Client: My target is a DUF2188 domain-containing protein from Actinomadura: MTSTPTSAADAQARLKAEFPGWSIIHSDRGRWWATRGPLLREDLNREASVDADTPEQLAEQIRAVTR

The starting antibody Fv is: VH: QVQLVQSGAEVKKPGSSVKVSCKASGGSLYNLRIGWVRQAPGQGLEWVGSVYAALGKTNYARKFQGRVTITADKSSNIAYMELTSLRFEDTAVYYCAREVFPLEPASSGNLVAYMDVWGQGTTVTVSS VL: QSALTQPPSASGSPGQSVTISCTGTYNDVGSFPFVSWYQQHAGKVPKLMIFEVSKRPSGVPDRFSGSKSGNTASLTVSGLQAEDEADYYCSSLDLDYAEWVFGGGTKLTVL

A model of the two together, with the target as the first chain:
């Protein structure tokens, strides 16, 4: 049985594995979201949320905010 | 505690542009998402768009796509919203607000978001 | 149309409870919107009252409560006081379009 839906599930699993401190969400119409809530009480402005059309674009944004 | 302070009222002619500022104080703009919400006289709240200052990444409501530009200047700690080709219907109070996305919502893995800190609002009047 | 539907008005006498509904369509906020509620007194800025369906920010009285059933979120104001007279808006994030959606607002009158 083809696993085209699992292709998105595979991408989500890889993103979760690469970015374990992030919640990865794939919306009903295929938008990708990642969020990292408050990091530390004194660093509340360091929480992050990004969204993208593709998992590759999402990963690029996550890397850009975590350097 | 972060506070958002906005620029003063503007009177503009149809067809022109307006640029509203939103300065963060008591904290850095850097990792904030600043959203813009407007309210026409006697009407409800309407989201315009947002910027994530760290990346300069924007999201715009489809209604405003092509007429709005939202930016953040990290060095001055100010976010801006510029709306072009103004019409009478753009007359409104424009608020900036901090958009918050908590990390581990208890619900079903869906993303949780809200706006907790609001600027005082900037009245933009479009009249001939 | 991406909309959260609220009744345009609601009313109650002091000491009573009033519930304001907020109903989403499936395509706008999914089946279980993460609704936040905002209070706006005339001439004032909106204030966050409820987030994540039912959570209150620090400083919001516990007579304000939120709940959800299906596609409908509810704000309940118990022990109604004159100062509760205001406009109330629900809001949620549409994950597919990356847009915030607000309800049309409910004017709460204390009789």
């Amino acid at each position: 049985m083809t696993s085209t839906p699992t292709s998105a599930a595979d991408a989500q699993a890889r993103l979760k594995a690469e970015f374990p401190g992030w919640s990865i969400i794939h919306s009903d119409r295929g938008r990708w979201w990642a969020t990292r809530g408050p990091l530390l009480r004194e660093d509340l402005n360091r929480e992050a949320s990004v969204d993208a059309d593709t998992p590759e674009q999402l990963a690029e944004q996550i890397r850009a905010v975590t350097r | 505690q972060v506070q958002l302070v906005q620029s003063g009222a503007e009177v503009k002619k149809p067809g022109s542009s307006v640029k509203v500022s939103c300065k963060a104080s008591g904290g850095s703009l850097y990792n904030l998402r600043i959203g813009w919400v407007r309210q026409a006289p006697g009407q409800g709240l309407e989201w315009v768009g947002s910027v994530y200052a760290a990346l300069g990444k924007t999201n715009y409501a489809r209604k405003f796509q092509g007429r709005v530009t939202i930016t953040a200047d990290k060095s001055s700690n100010i976010a801006y919203m510029e709306l072009t080709s103004l019409r009478f219907e753009d007359t409104a109070v424009y608020y900036c607000a901090r958009e918050v996305f908590p990390l581990e919502p208890a619900s079903s893995g869906n993303l949780v978001a809200y706006m907790d800190v609001w600027g005082q609002g900037t009245t933009v009047t479009v009249s001939s | 149309q991406s909309a959260l539907t609220q009744p345009p008005s609601a009313s109650g006498s002091p000491g009573q409870s009033v519930t304001i509904s907020c109903t989403g369509t499936y395509n706008d906020v999914g089946s279980f919107p993460f609704v936040s509620w905002y209070q706006q007194h005339a001439g004032k800025v909106p204030k966050l009252m409820i987030f994540e369906v039912s959570k209150r920010p620090s400083g919001v009285p516990d007579r304000f409560s939120g709940s959800k059933s299906g596609n409908t979120a509810s704000l309940t104001v118990s022990g109604l006081q004159a100062e509760d007279e205001a406009d109330y808006y629900c809001s949620s994030l549409d994950l597919d379009y990356a847009e915030w959606v607000f309800g049309g607002g409910t004017k709460l009158t204390v009789l």

Consultant: All the structures and binding effects here are computed predictions, not laboratory measurements.

Client: Numbering sequentially along each chain, with H: for heavy, L: for light and target residues unprefixed, what do H:N31R and H:R33N do?

Consultant: H:Asn31 hydrogen-bonds to the Asn45 backbone and rests against Arg46, while H:Arg33 bonds to the Ser49 backbone. The mutant is expected to be a much weaker binder. It has no reliable pose, perhaps because the shorter asparagine cannot reach Ser49, though either substitution could be responsible.

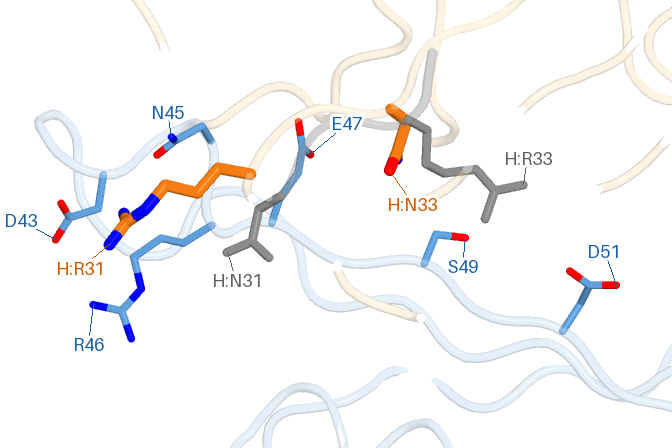
H:N31R and H:R33N overlaid on the earlier pose near Asn45, Arg46 and Ser49, with old side chains gray, new ones orange and target residues blue. Dashes in these pictures mark polar contacts in a single prediction; only those that persist from model to model count as bonds in the text.

Client: What about H:R33T, L:N27S and L:L95I?

Consultant: Besides the H:Arg33 bond to Ser49, L:Asn27 grazes Arg29, and L:Leu95 lies against Trp33, hydrogen-bonding to it through its own backbone. This set ranks far lower. No convincing complex emerges; shortening H:33 again is one suspect, and branching beside Trp33 another.

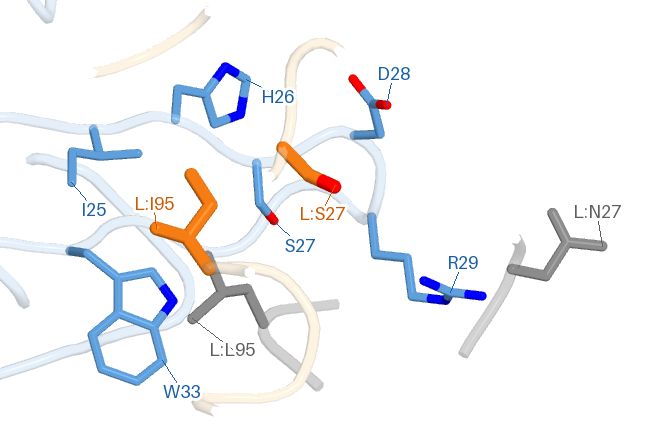
L:L95I and L:N27S near Arg29 and Trp33.

Client: And H:R33K, H:S108P and L:N27R?

Consultant: H:Arg33 and L:Asn27 sit as before, and H:Ser108 has no lasting target contact. This mutant is a better predicted binder and becomes the working design. H:Lys33 only brushes Ser49 and Asp51, and the other two make no consistent contact, so the contacts leave the gain unexplained. Lysine does keep a long, positive side chain near acidic Asp51.

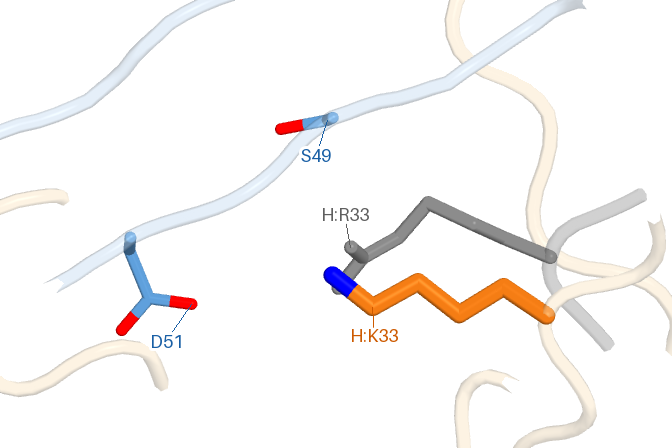
H:R33K beside Ser49 and Asp51.

Client: How do L:L95F and L:D96T fare?

Consultant: L:Leu95 leans on Trp33. L:Asp96 hydrogen-bonds to Ser27 and the backbones of Asp28 and Arg29, despite Asp28's like charge. The pair is expected to hurt badly. The pose becomes uncertain, possibly because threonine cannot reproduce those bonds or phenylalanine crowds Trp33.

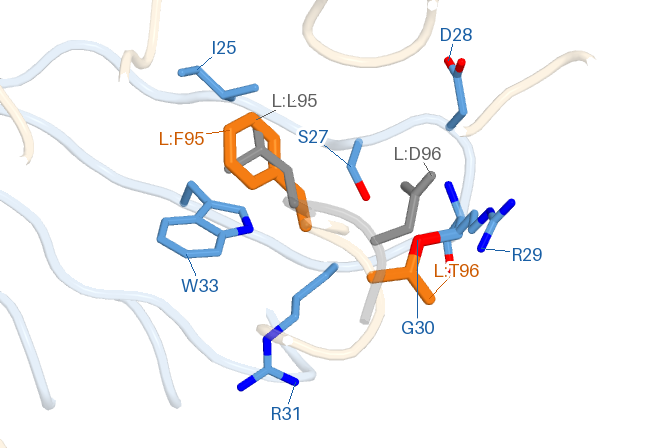
L:D96T and L:L95F near Ser27, Asp28, Arg29 and Trp33.

Client: What does H:P102L do alone?

Consultant: H:Pro102, in the third heavy-chain loop, scarcely reaches Glu47. The substitution is expected to help, and is kept. Leucine nestles against Leu39, Leu44 and Glu47, probably covering greasy surface that proline left open. Elsewhere, H:Lys33 gains a bond to the Ser49 backbone, H:Pro105 meets Leu39, and H:Phe101 picks up Trp33 as H:Leu111 loses it.

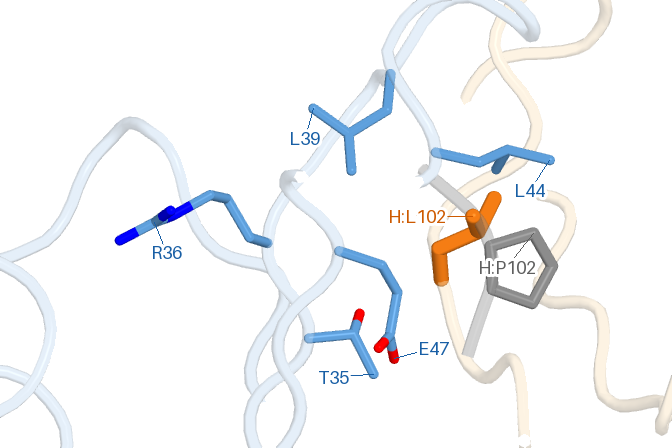
H:P102L among Leu39, Leu44 and Glu47.

Client: Suppose we combine H:K57Y, L:L93M and L:D96R?

Consultant: H:Lys57 forms a salt bridge with Asp51, bonds to its backbone and touches Gln61. L:Leu93 sits against Trp33, and L:Asp96 holds the Ser27 to Arg29 stretch. The result is a far poorer predicted binder. It finds no dependable placement. Tyrosine cannot make the salt bridge, and arginine would face the positive Arg29, so both plausibly contribute.

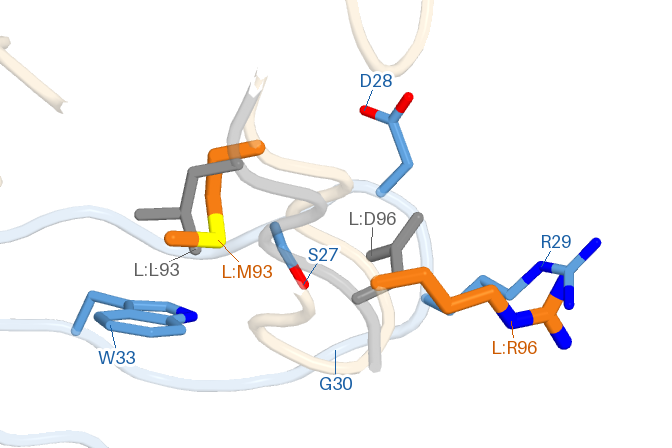
L:D96R and L:L93M overlaid on the earlier pose near Ser27, Arg29 and Trp33.

Client: Where do H:N31Y, H:Y52H and H:L55V land?

Consultant: H:Asn31 now just skims Asn45 through Glu47. H:Tyr52 covers Ala48, Val50 and Val65, and H:Leu55 covers Gln61, Ala64 and Val65. The mutant ranks lower. H:Tyr31 reaches Val65 and makes a backbone bond with Glu47, but H:His52 touches only Glu47, and H:Val55 only Gln61. H:Lys33 gains a salt bridge to Asp51, while H:Lys57 loses its backbone bond there. Thinner coverage of the hydrophobic patch likely outweighs the gains.

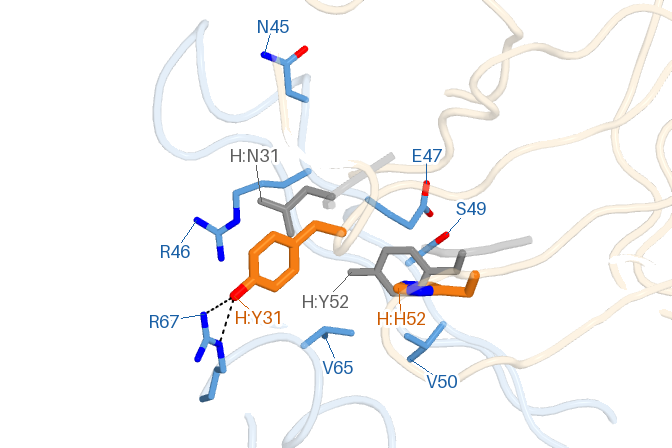
H:Y52H and H:N31Y near Glu47, Val50 and Val65.

Client: What happens with H:F101R, H:P105H and L:A98H?

Consultant: H:Phe101 lies across Trp33, Thr35 and Ser49, H:Pro105 touches Leu39, and L:Ala98 abuts Trp33. A much weaker binder is expected. There is no trustworthy pose; putting charged or polar groups at these nonpolar contacts may be the trouble.

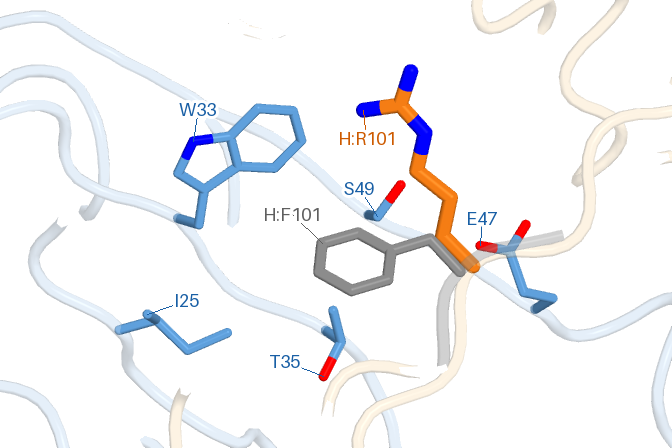
H:F101R overlaid on the earlier pose near Trp33, Thr35 and Ser49.

Client: How about H:V100A, H:L102S and H:L111I?

Consultant: H:Val100 grazes Leu44 and Glu47, H:Leu102 presses on both and on Leu39, and H:Leu111 contacts Ile25 and Thr35. Together they are expected to hurt considerably. H:Ile111 keeps those neighbors and adds Trp33, but the alanine and serine lose touch with the target. H:Lys33 also lets go of Ser49, and H:Phe101 of Trp33. Lost bulk near Leu44 and Glu47 seems the likeliest cause.

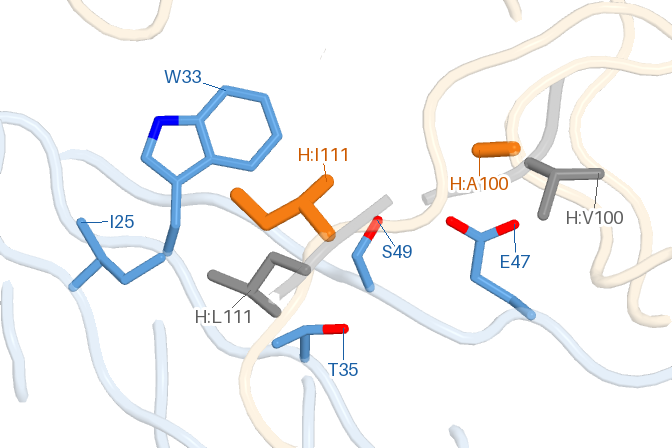
H:L111I and H:V100A near Ile25, Thr35 and Glu47, with the old binder overlaid on the new pose.

Client: And H:L55T, H:N59R and H:F101Y?

Consultant: H:Leu55 rests on the helix carrying Ala64 and Val65, H:Asn59 hydrogen-bonds to Asp51, and H:Phe101 spans Trp33, Thr35 and Ser49. This combination ranks far lower. Its pose is unresolved. A small polar threonine may suit the helix poorly, but the three effects cannot be separated.

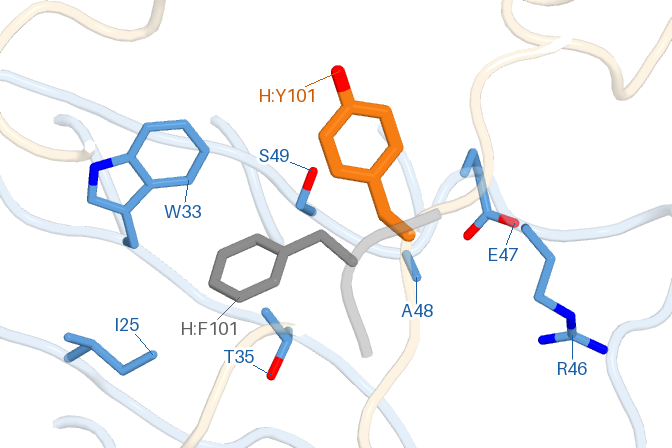
H:F101Y near Trp33, Thr35 and Ser49.

Client: What about L:D96Q by itself?

Consultant: L:Asp96 bonds to Ser27 and the Asp28 and Arg29 backbones. Glutamine makes a far poorer predicted binder. This substitution alone leaves no credible pose, even though it removes the like charge beside Asp28. Presumably the site needs a short carboxylate to accept those hydrogen bonds next to Arg29.

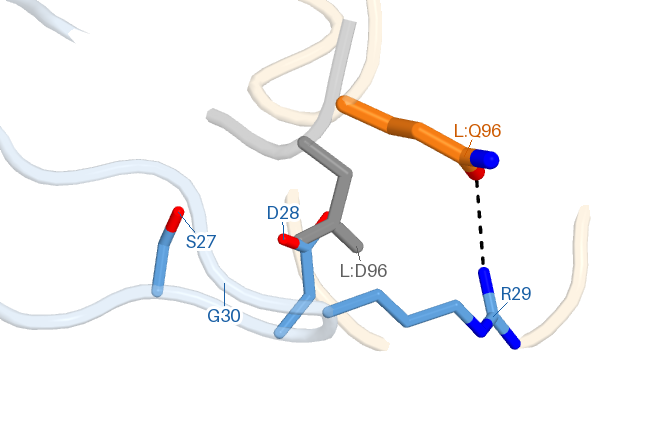
L:D96Q beside Ser27, Asp28 and Arg29.

Client: Then what of L:D96E with H:L55V and H:P105V?

Consultant: L:Asp96 holds that same stretch, H:Leu55 the helix, and H:Pro105 Leu39. The mutant is expected to be a much weaker binder. Again the placement is unreliable. Glutamate keeps the charge but may be too long, although the two valines could share the blame.

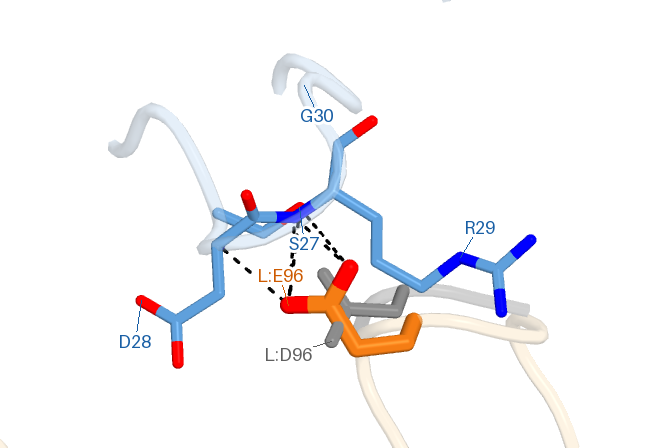
L:D96E beside Ser27, Asp28 and Arg29.

Client: How do H:F101I, H:L103P and H:L111I compare?

Consultant: H:Phe101 touches Trp33, Thr35 and Ser49, H:Leu103 touches Gly37 and Pro38, and H:Leu111 touches Ile25 and Thr35. The mutant is expected to be a stronger binder, so all three carry forward. H:Ile101 retains only Ser49, H:Pro103 settles on Thr35 and Arg36, and H:Ile111 just brushes its old partners. The H:Pro108 backbone gains a bond to Ser23, while H:Tyr52 loses Ala48. A reshaped, stiffer loop may explain the gain better than any one contact.

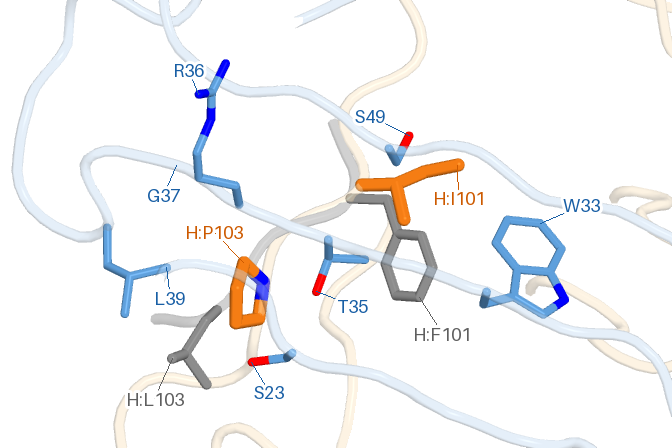
H:L103P and H:F101I near Thr35, Arg36 and Ser49.

Client: What do H:Y114W and L:Y97W bring?

Consultant: H:Tyr114 hardly touches Leu44, and L:Tyr97 hydrogen-bonds to Arg29. The mutant ranks about level, and the working design stays. H:Trp114 makes no persistent contact and L:Trp97 merely grazes Arg29, suggesting that the tyrosine's bond is dispensable.

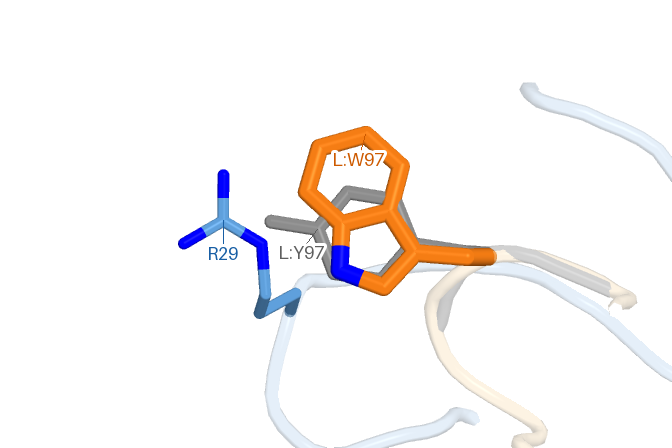
L:Y97W beside Arg29.

Client: And H:V100R with H:L102F?

Consultant: In the working design, H:Val100 rests on Leu44 and H:Leu102 on Glu47. The pair ranks higher and is adopted. H:Arg100 keeps Leu44 and forms a salt bridge with Glu47, H:Phe102 lies against Pro38 and Glu47, and the H:Ile101 backbone gains a bond to Glu47. Charge pairing and broader packing may both help, though neither substitution is isolated.

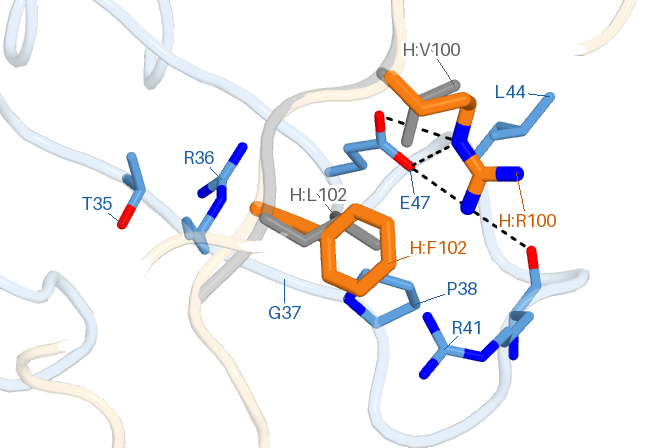
H:L102F and H:V100R near Pro38, Leu44 and Glu47.

Client: Which design is best overall?

Consultant: That one, a far better predicted binder than the start, with a confidently modelled interface. It carries H:R33K, H:V100R, H:F101I, H:P102F, H:L103P, H:S108P, H:L111I and L:N27R: VH: QVQLVQSGAEVKKPGSSVKVSCKASGGSLYNLKIGWVRQAPGQGLEWVGSVYAALGKTNYARKFQGRVTITADKSSNIAYMELTSLRFEDTAVYYCARERIFPEPASPGNIVAYMDVWGQGTTVTVSS VL: QSALTQPPSASGSPGQSVTISCTGTYRDVGSFPFVSWYQQHAGKVPKLMIFEVSKRPSGVPDRFSGSKSGNTASLTVSGLQAEDEADYYCSSLDLDYAEWVFGGGTKLTVL

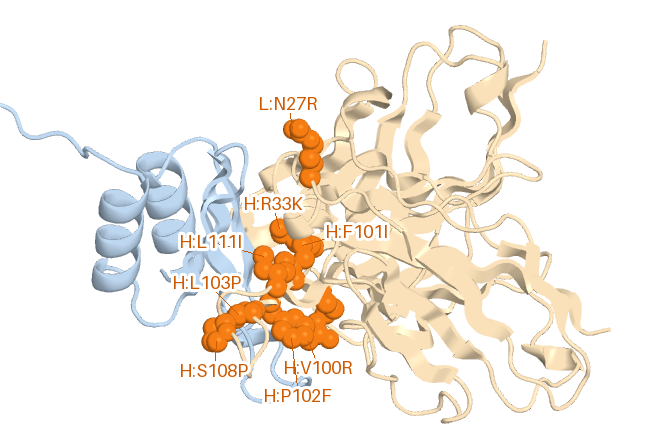
The final complex, with the target pale blue, the binder pale orange and side chains that differ from the start as orange spheres.

Client: So what does this target want from a binder?

Consultant: The predictions favor aspartate at L:96 for the Ser27 to Arg29 stretch, with compact nonpolar residues at L:93, L:95 and L:98 around Trp33. They favor lysines at H:33 and H:57 and asparagine at H:59 facing Ser49 and Asp51, plus tyrosine at H:52 and leucine at H:55 over the Val50, Ala64 and Val65 patch. In the third heavy-chain loop, they prefer arginine at H:100 against Glu47, a large hydrophobic residue at H:102, isoleucines at H:101 and H:111, and prolines at H:103 and H:108.

They argue against replacing L:Asp96 and, less firmly because those substitutions came in groups, against shrinking H:33, H:52, H:55 or H:102, or putting polar groups against Trp33.